# Fitting a minibinder to a mixed polar and nonpolar site on a PadR protein

This site posed a problem of mixed chemistry: nonpolar helical faces lay beside arginines and a loop with exposed backbone, and one small binder had to accommodate them together. The target was a bacterial transcription regulator PadR N-terminal domain-containing protein.

Target sequence: MTLALRGPFEATLLATVAALGDGASGLDVRRVIAERTGRSYAVGGIYTGLQRLETKGFVVARTDEPRAIRGGRTRRLFSITAIGVRALDDFRHRATLSWSLPSSLTPDPA

Starting 70-residue minibinder: SESAPEVFKRAQEYLEEKGIPLDSPEALLFLLAIMLAASDDDDDDDYDDESPPISPGDALEWLKRYLDKN

Predicted structure:
């Protein structure tokens, strides 16, 4: 089993966690994606994807205590790991190479 | 409408024009929005998406509007 991002959605989650810095909730991730890209994902999908990234070691989660929040809800806060940074950079590099080539035929060396 | 690779290249040029490093997580987030818009996705990231369909050109315009405000 490779420790790699499966595709653009996992990469999007990880890039968003990295952009938010230390301690991003799933709701923060969802909000930033919507604000910056216009895409609105279901909250459950965001958390499922973040859990998959955590299982791969690309993020770590901690539970924030809800002392100042009415209702007493526990928040999971995610931070990118060094392994996650490398996975994201590898994905970026592959994506950049894949999309920098012309969409037409590759010129023959002559 | 422009092809997805053409839109992707224009997005990179716009990010560079705004001084955002292409190797930054912020730049990647915008570029991924274009990739997702172009994808008839067969990968394992098939999550419920509540957004209306977004073309690669729409994603580029969203990027421009966001960066122009900031």
């Amino acid at each position: 089993m490779t420790l790699a991002l499966r595709g653009p959605f996992e990469a999007t989650l990880l890039a968003t966690v990295a952009a938010l810095g230390d301690g991003a909730s799933g709701l923060d991730v969802r909000r930033v994606i919507a604000e910056r890209t216009g895409r609105s994902y279901a909250v459950g999908g965001i958390y499922t994807g973040l859990q998959r990234l955590e299982t791969k070691g690309f993020v770590v989660a901690r539970t924030d205590e809800p002392r100042a929040i009415r209702g007493g809800r526990t928040r999971r806060l995610f931070s990118i790991t060094a392994i996650g940074v490398r996975a994201l950079d590898d994905f970026r590099h592959r994506a950049t190479l894949s999309w920098s080539l012309p969409s037409s035929l590759t010129p023959d060396p002559a | 409408s422009e092809s997805a690779p053409e839109v992707f290249k224009r997005a990179q040029e716009y990010l560079e024009e705004k001084g955002i490093p292409l190797d930054s997580p912020e730049a990647l987030l915008f570029l991924l929005a274009i990739m997702l818009a172009a994808s008839d996705d067969d990968d394992d990231d098939d999550y419920d998406d509540e957004s209306p369909p977004i073309s690669p050109g729409d994603a580029l315009e969203w990027l421009k509007r966001y960066l122009d405000k900031n």

All structures and binding effects described here were computed rather than measured. Substitutions always refer to the binder.

## Round 1: p.Pro5Glu, p.Phe30Val, p.Glu50Asp and p.Trp62Phe

Binder Pro5 touched target Trp99, and Phe30 touched target Arg36. Loop residue Glu50 bonded to target Arg30 and Ser40, while Trp62, in helix 4, hydrogen-bonded to the target's Glu35 backbone.

Together, these substitutions lowered predicted affinity and were dropped. The binder shifted, and positions 5, 30 and 50 kept little or no contact. Phe62 still packed but lacked the indole NH, so a lost hydrogen bond may have contributed.

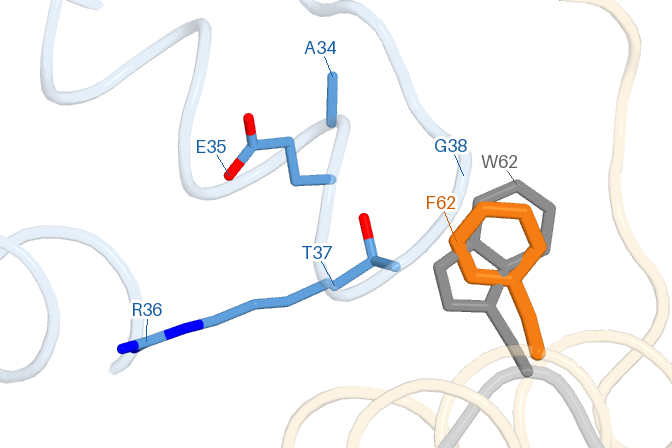
Binder p.Trp62Phe beside target Glu35, Thr37 and Gly38, with the old side chain gray, the new one orange and target residues blue. In every panel, a dashed line is a polar contact in that particular model; the text follows the consensus of the predictions, so the two can differ.

## Round 2: p.Lys9Arg and p.Asp46Glu

Neither binder Lys9, in helix 1, nor Asp46, in helix 3, had a lasting partner.

The pair was a neutral change for predicted binding and was not kept. Both replacements preserved charge and stayed unengaged. Binder Asp44 lost its salt bridge to target Arg6, suggesting that this bridge was dispensable.

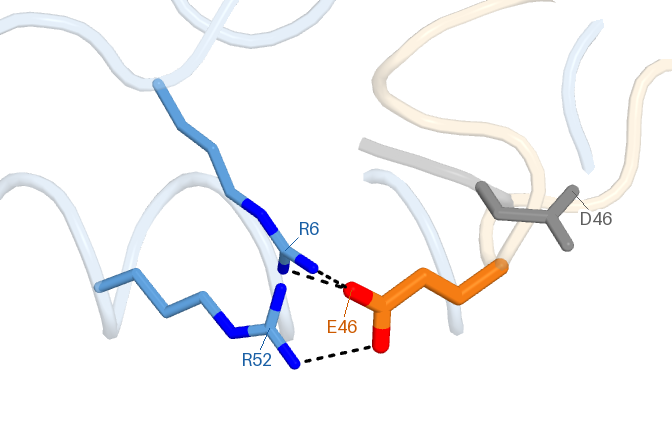
Binder p.Asp46Glu with target Arg6 and Arg52.

## Round 3: p.Leu32Trp, p.Asp43Arg, p.Asp45Trp and p.Trp62Leu

Binder Leu32, in helix 2, sat among target Pro8, Ala11, Thr12 and Phe91. Asp43 grazed target Arg6, Asp45 was free, and Trp62 covered target Thr37 and Gly38.

The target was predicted to be bound less well than by the starting design, which stayed. Trp45 found new packing, but the binder moved and Leu62 reached only target Thr37. Bulk at position 32 and loss of the indole at 62 were both plausible causes.

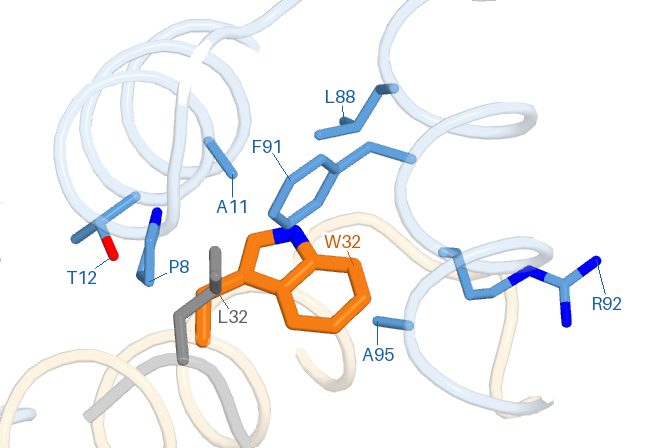
Binder p.Leu32Trp among target Pro8, Ala11, Thr12 and Phe91.

## Round 4: p.Gln12Val, p.Asp23Ala, p.Leu29Ala and p.Asp44Glu

Binder Gln12 skimmed target Thr96 and Ser100, Asp23 touched target Arg92, Leu29 met target Arg36 and Thr37, and Asp44 paired with target Arg6.

Modelled binding moved downward, and the set was discarded. Ala23 and Glu44 disengaged, while Val12 and Ala29 made only glancing contact. Alanine may have been too short to support helix 2, whose other packing also thinned.

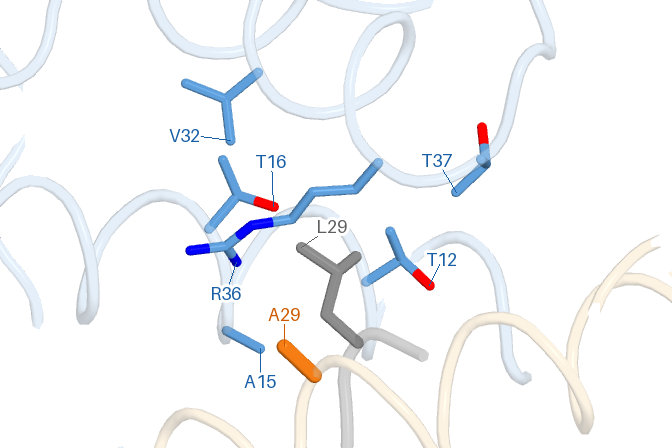
Binder p.Leu29Ala near target Ala15, Arg36 and Thr37.

## Round 5: p.Leu29Asn, p.Leu32Tyr, p.Asp45Ile and p.Asp49Ser

Binder Leu29 and Leu32 supplied nonpolar packing from helix 2. Asp45 had no partner, and Asp49 formed a salt bridge with target Arg39.

Following these substitutions, the binder was predicted to bind far more weakly, and none was kept. It could not be placed reliably, so contacts offered no explanation.

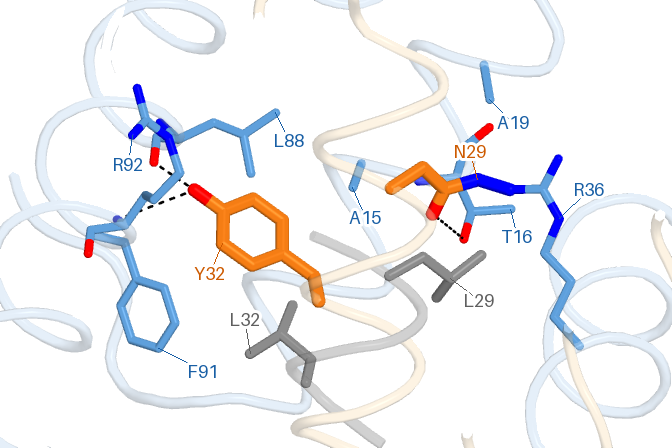
Binder p.Leu32Tyr and p.Leu29Asn with target Ala15, Arg36 and Phe91.

## Round 6: p.Gln12Gly and p.Ala37Lys

Binder Gln12 lay at the edge of the interface, and Ala37 brushed target Arg39.

The computed binding call was a loss, leaving the starting design in place. Lys37 bonded to the target's Thr37 backbone, but binder Glu50 lost its backbone pairing with target Ser40. That disruption, or glycine loosening helix 1, may have outweighed the new bond.

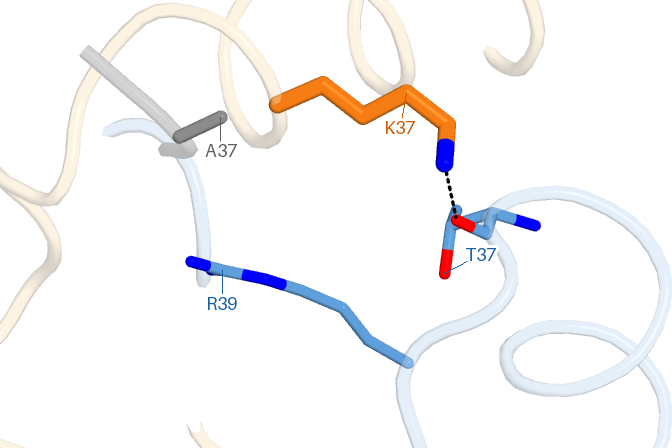
Binder p.Ala37Lys beside target Thr37 and Arg39.

## Round 7: p.Leu32Asn and p.Asp46Glu

Binder Leu32 occupied the patch between target Pro8 and Phe91, while Asp46 made no steady contact.

These substitutions left predicted affinity about unchanged and were not adopted. Asn32 retained only target Pro8, and Glu46 formed a salt bridge with target Arg52. Either the bridge offset the lost packing or the leucine mattered less than its contacts implied.

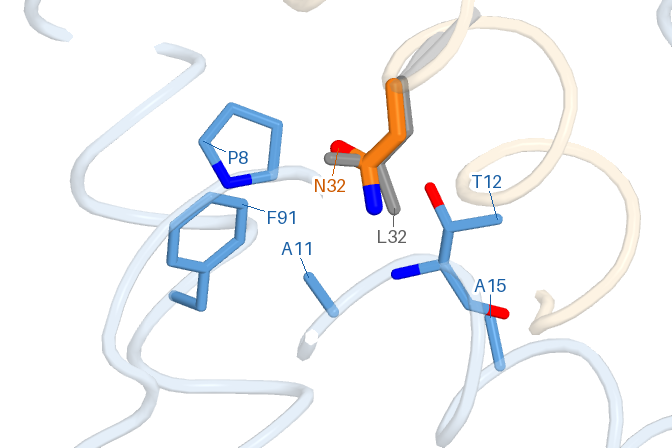
Binder p.Leu32Asn with target Pro8, Thr12 and Phe91.

## Round 8: p.Asp43Glu and p.Ala59Gln

Binder Asp43 scarcely reached target Arg6, and Ala59, in helix 4, had no regular partner.

Introduced together, these were an improvement for predicted binding and gave the best design so far. Glu43 made no lasting contact, but Gln59 hydrogen-bonded to the target's Thr37 backbone, and binder Glu50 gained contacts with target Ser40 and Tyr41. The long amide side chain probably helped secure this stretch, although it was not tested alone.

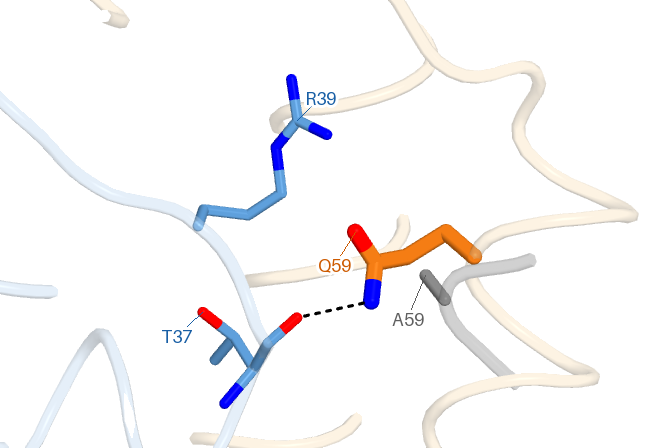
Binder p.Ala59Gln beside target Thr37 and Arg39.

## Round 9: p.Leu32Val and p.Tyr66Lys

In the updated binder, Leu32 still reached target Phe91, and Tyr66, in helix 4, rested against target Arg36.

The target was expected to be bound less well than by the best design so far, and both were dropped. Val32 fell short of target Phe91, and Lys66 only grazed target Glu35. Since asparagine had been tolerated at 32, trading an aromatic ring for a positive charge near arginine seemed the likelier cause.

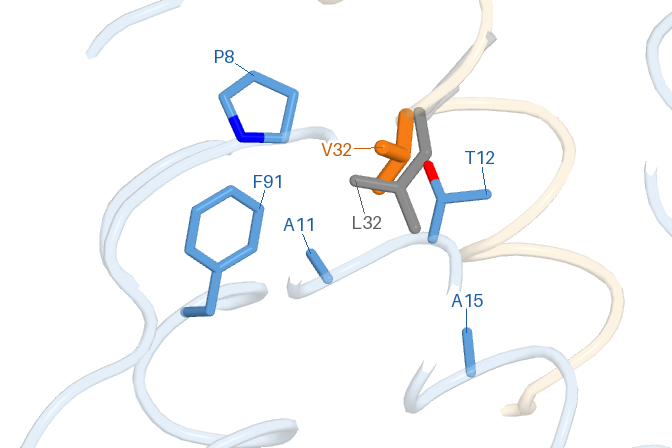
Binder p.Leu32Val among target Pro8, Ala11, Thr12 and Phe91.

## Round 10: p.Phe8Asn and p.Leu28Gln

Binder Phe8, in helix 1, lay against target Trp99, while Leu28, in helix 2, spanned target Ala15, Leu88 and Arg92.

Per the model, binding moved downward, so neither was retained. Asn8 still touched the tryptophan, but Gln28 kept only target Arg92. Polar amides presumably suited these largely nonpolar surfaces poorly.

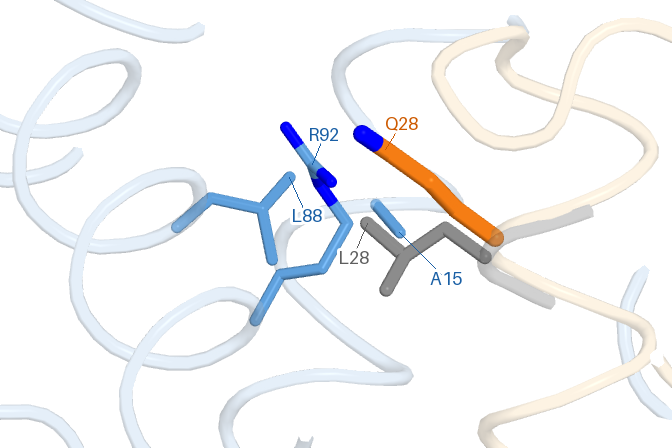
Binder p.Leu28Gln with target Ala15, Leu88 and Arg92.

## Round 11: p.Ala4Gly and p.Ala38Thr

Binder Ala4 and Ala38 touched target Trp99 from helices 1 and 2.

The resulting binder was predicted to bind more weakly and was set aside. Gly4 nearly lost the ring, while Thr38 kept contact. The missing methyl may have mattered, as may the lower helix propensity of both replacements.

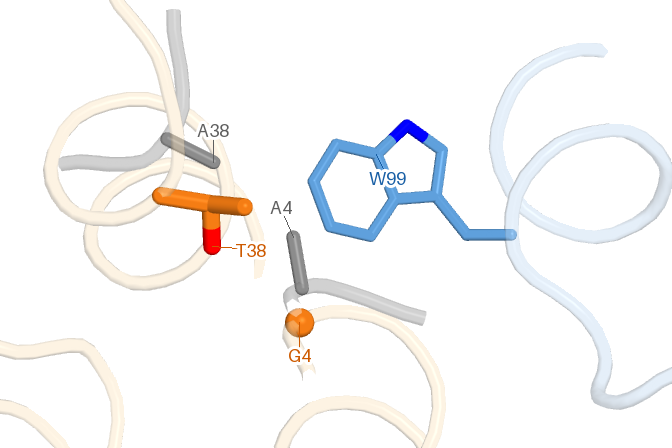
Binder p.Ala38Thr and p.Ala4Gly around target Trp99.

## Round 12: p.Met35Val and p.Asp44Tyr

Binder Met35, in helix 2, extended across target Pro8, Phe91, Ala95 and Trp99, and Asp44 paired with target Arg6.

The predicted result was a loss of binding strength, and the pair was rejected. Val35 kept only target Pro8 and Trp99, while Tyr44 exchanged the salt bridge for contact with target Gly7 and Pro8. Short, branched valine probably could not replace methionine's reach.

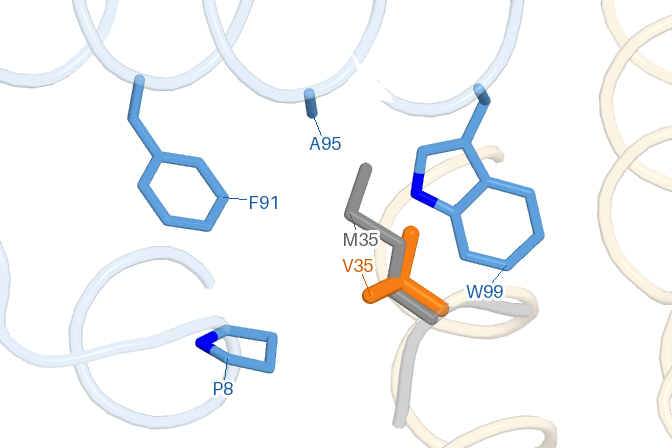
Binder p.Met35Val among target Pro8, Phe91, Ala95 and Trp99.

## Round 13: p.Pro5Met and p.Leu36Met

Binder Pro5 now only brushed target Trp99, and Leu36 lay against target Pro8, Phe9 and Thr12.

These substitutions raised predicted affinity, and both were carried forward. Met5 settled against target Trp99, while Met36 met target Pro8, Phe9 and Tyr41. Flexible nonpolar chains may have fitted these aromatic rings better, though their separate contributions were unresolved.

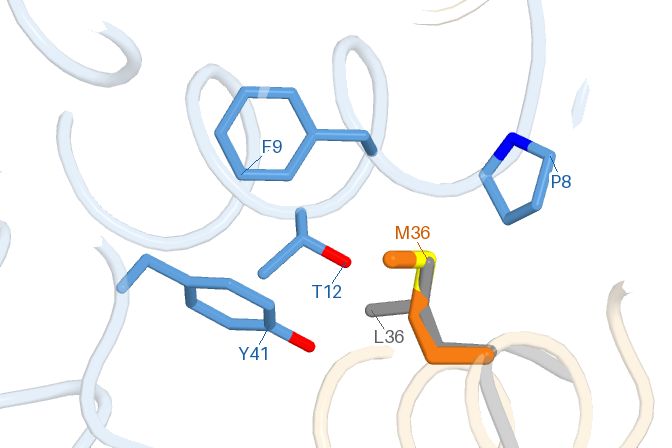
Binder p.Leu36Met with target Pro8, Phe9, Thr12 and Tyr41.

## Round 14: p.Phe8Tyr, p.Leu29Ile, p.Asp48Gly and p.Asp49Leu

Binder Phe8 touched target Trp99, and Leu29 touched target Ala15. In the binder loop, Asp48 paired with the target's Ala42 backbone, and Asp49 engaged target Arg39 and Tyr41.

The set was an improvement for modelled binding and became the best design so far. Tyr8 and Gly48 preserved their contacts, Ile29 added target Thr16, and Leu49 packed against both former partners without the salt bridge. Binder Pro25 also gained contacts, suggesting that helix 2 was better seated.

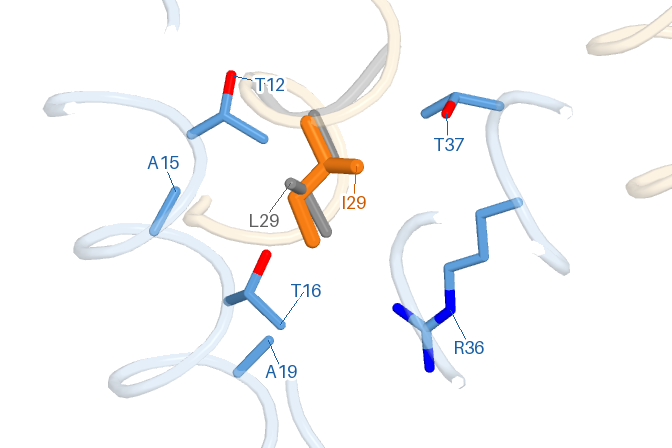
Binder p.Leu29Ile near target Ala15, Thr16 and Ala19.

## Round 15: p.Asp46Gln and p.Gly48Ser

Binder Asp46 now formed a salt bridge with target Arg6, and Gly48 bonded to target Ala42.

The target was predicted to be bound about as well as before, so the design stayed unchanged. Gln46 gave up the bridge, which apparently contributed little. Ser48 kept the hydrogen bond, which involved only backbone atoms.

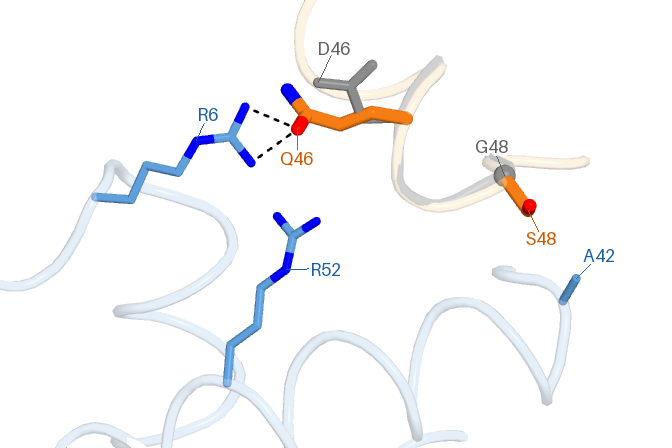
Binder p.Gly48Ser and p.Asp46Gln with target Arg6, Ala42 and Arg52.

## Round 16: p.Glu26Ile and p.Leu28Val

In helix 2, binder Glu26 touched target Ala19, and Leu28 still spanned target Ala15, Leu88 and Arg92.

Computed binding moved downward, and neither was kept. Ile26 merely skimmed target Arg36, and Val28 retained only target Arg92. Glutamine had lost the same contacts, suggesting that position 28 needed leucine's shape as well as its nonpolar character.

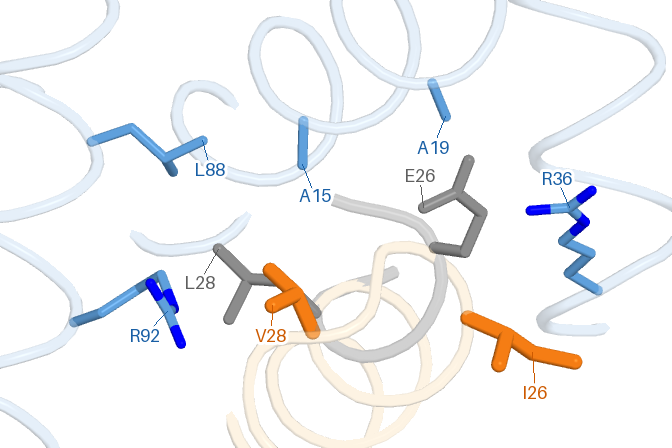
Binder p.Leu28Val and p.Glu26Ile with target Ala15, Ala19, Leu88 and Arg92.

## What this target wants from a binder

The best design combined the substitutions of rounds 8, 13 and 14 and was predicted to bind far better than the start.

Final sequence: SESAMEVYKRAQEYLEEKGIPLDSPEALIFLLAIMMAASDDDEDDDYGLESPPISPGDQLEWLKRYLDKN

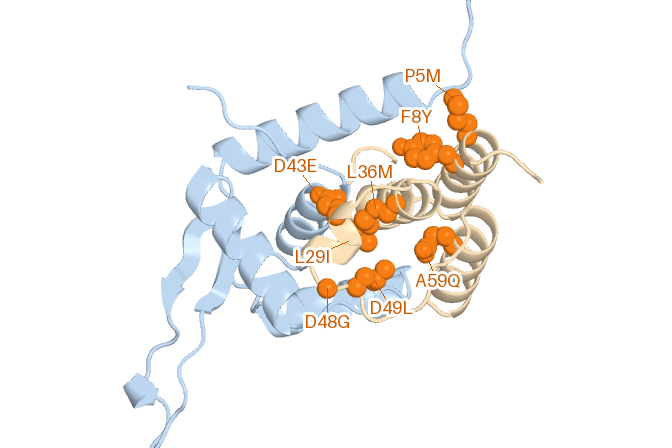
The final complex, with the target pale blue, the binder pale orange and side chains differing from the start as orange spheres.

Because substitutions came in groups, individual preferences remained inferences. The predictions favored a nonpolar face on binder helix 2, with leucine at 28, isoleucine at 29 and methionine at 35 and 36. They also favored surrounding target Trp99 with binder Met5, an aromatic ring at 8 and alanines at 4 and 38. Along target Glu35 to Ala42, they favored hydrogen bonds to the backbone from the binder's loop at 48 to 51, Gln59 and Trp62, supported by packing from binder Leu49 and Tyr66.

Individual salt bridges appeared replaceable. Binder position 32 tolerated asparagine in one pairing, whereas aromatic residues there occurred only in designs with weaker predicted binding. The predictions also argued against shortening binder side chains at 28, 29 or 35, placing amides at 8, 28 or 29, and giving up the indole at 62 or the ring at 66.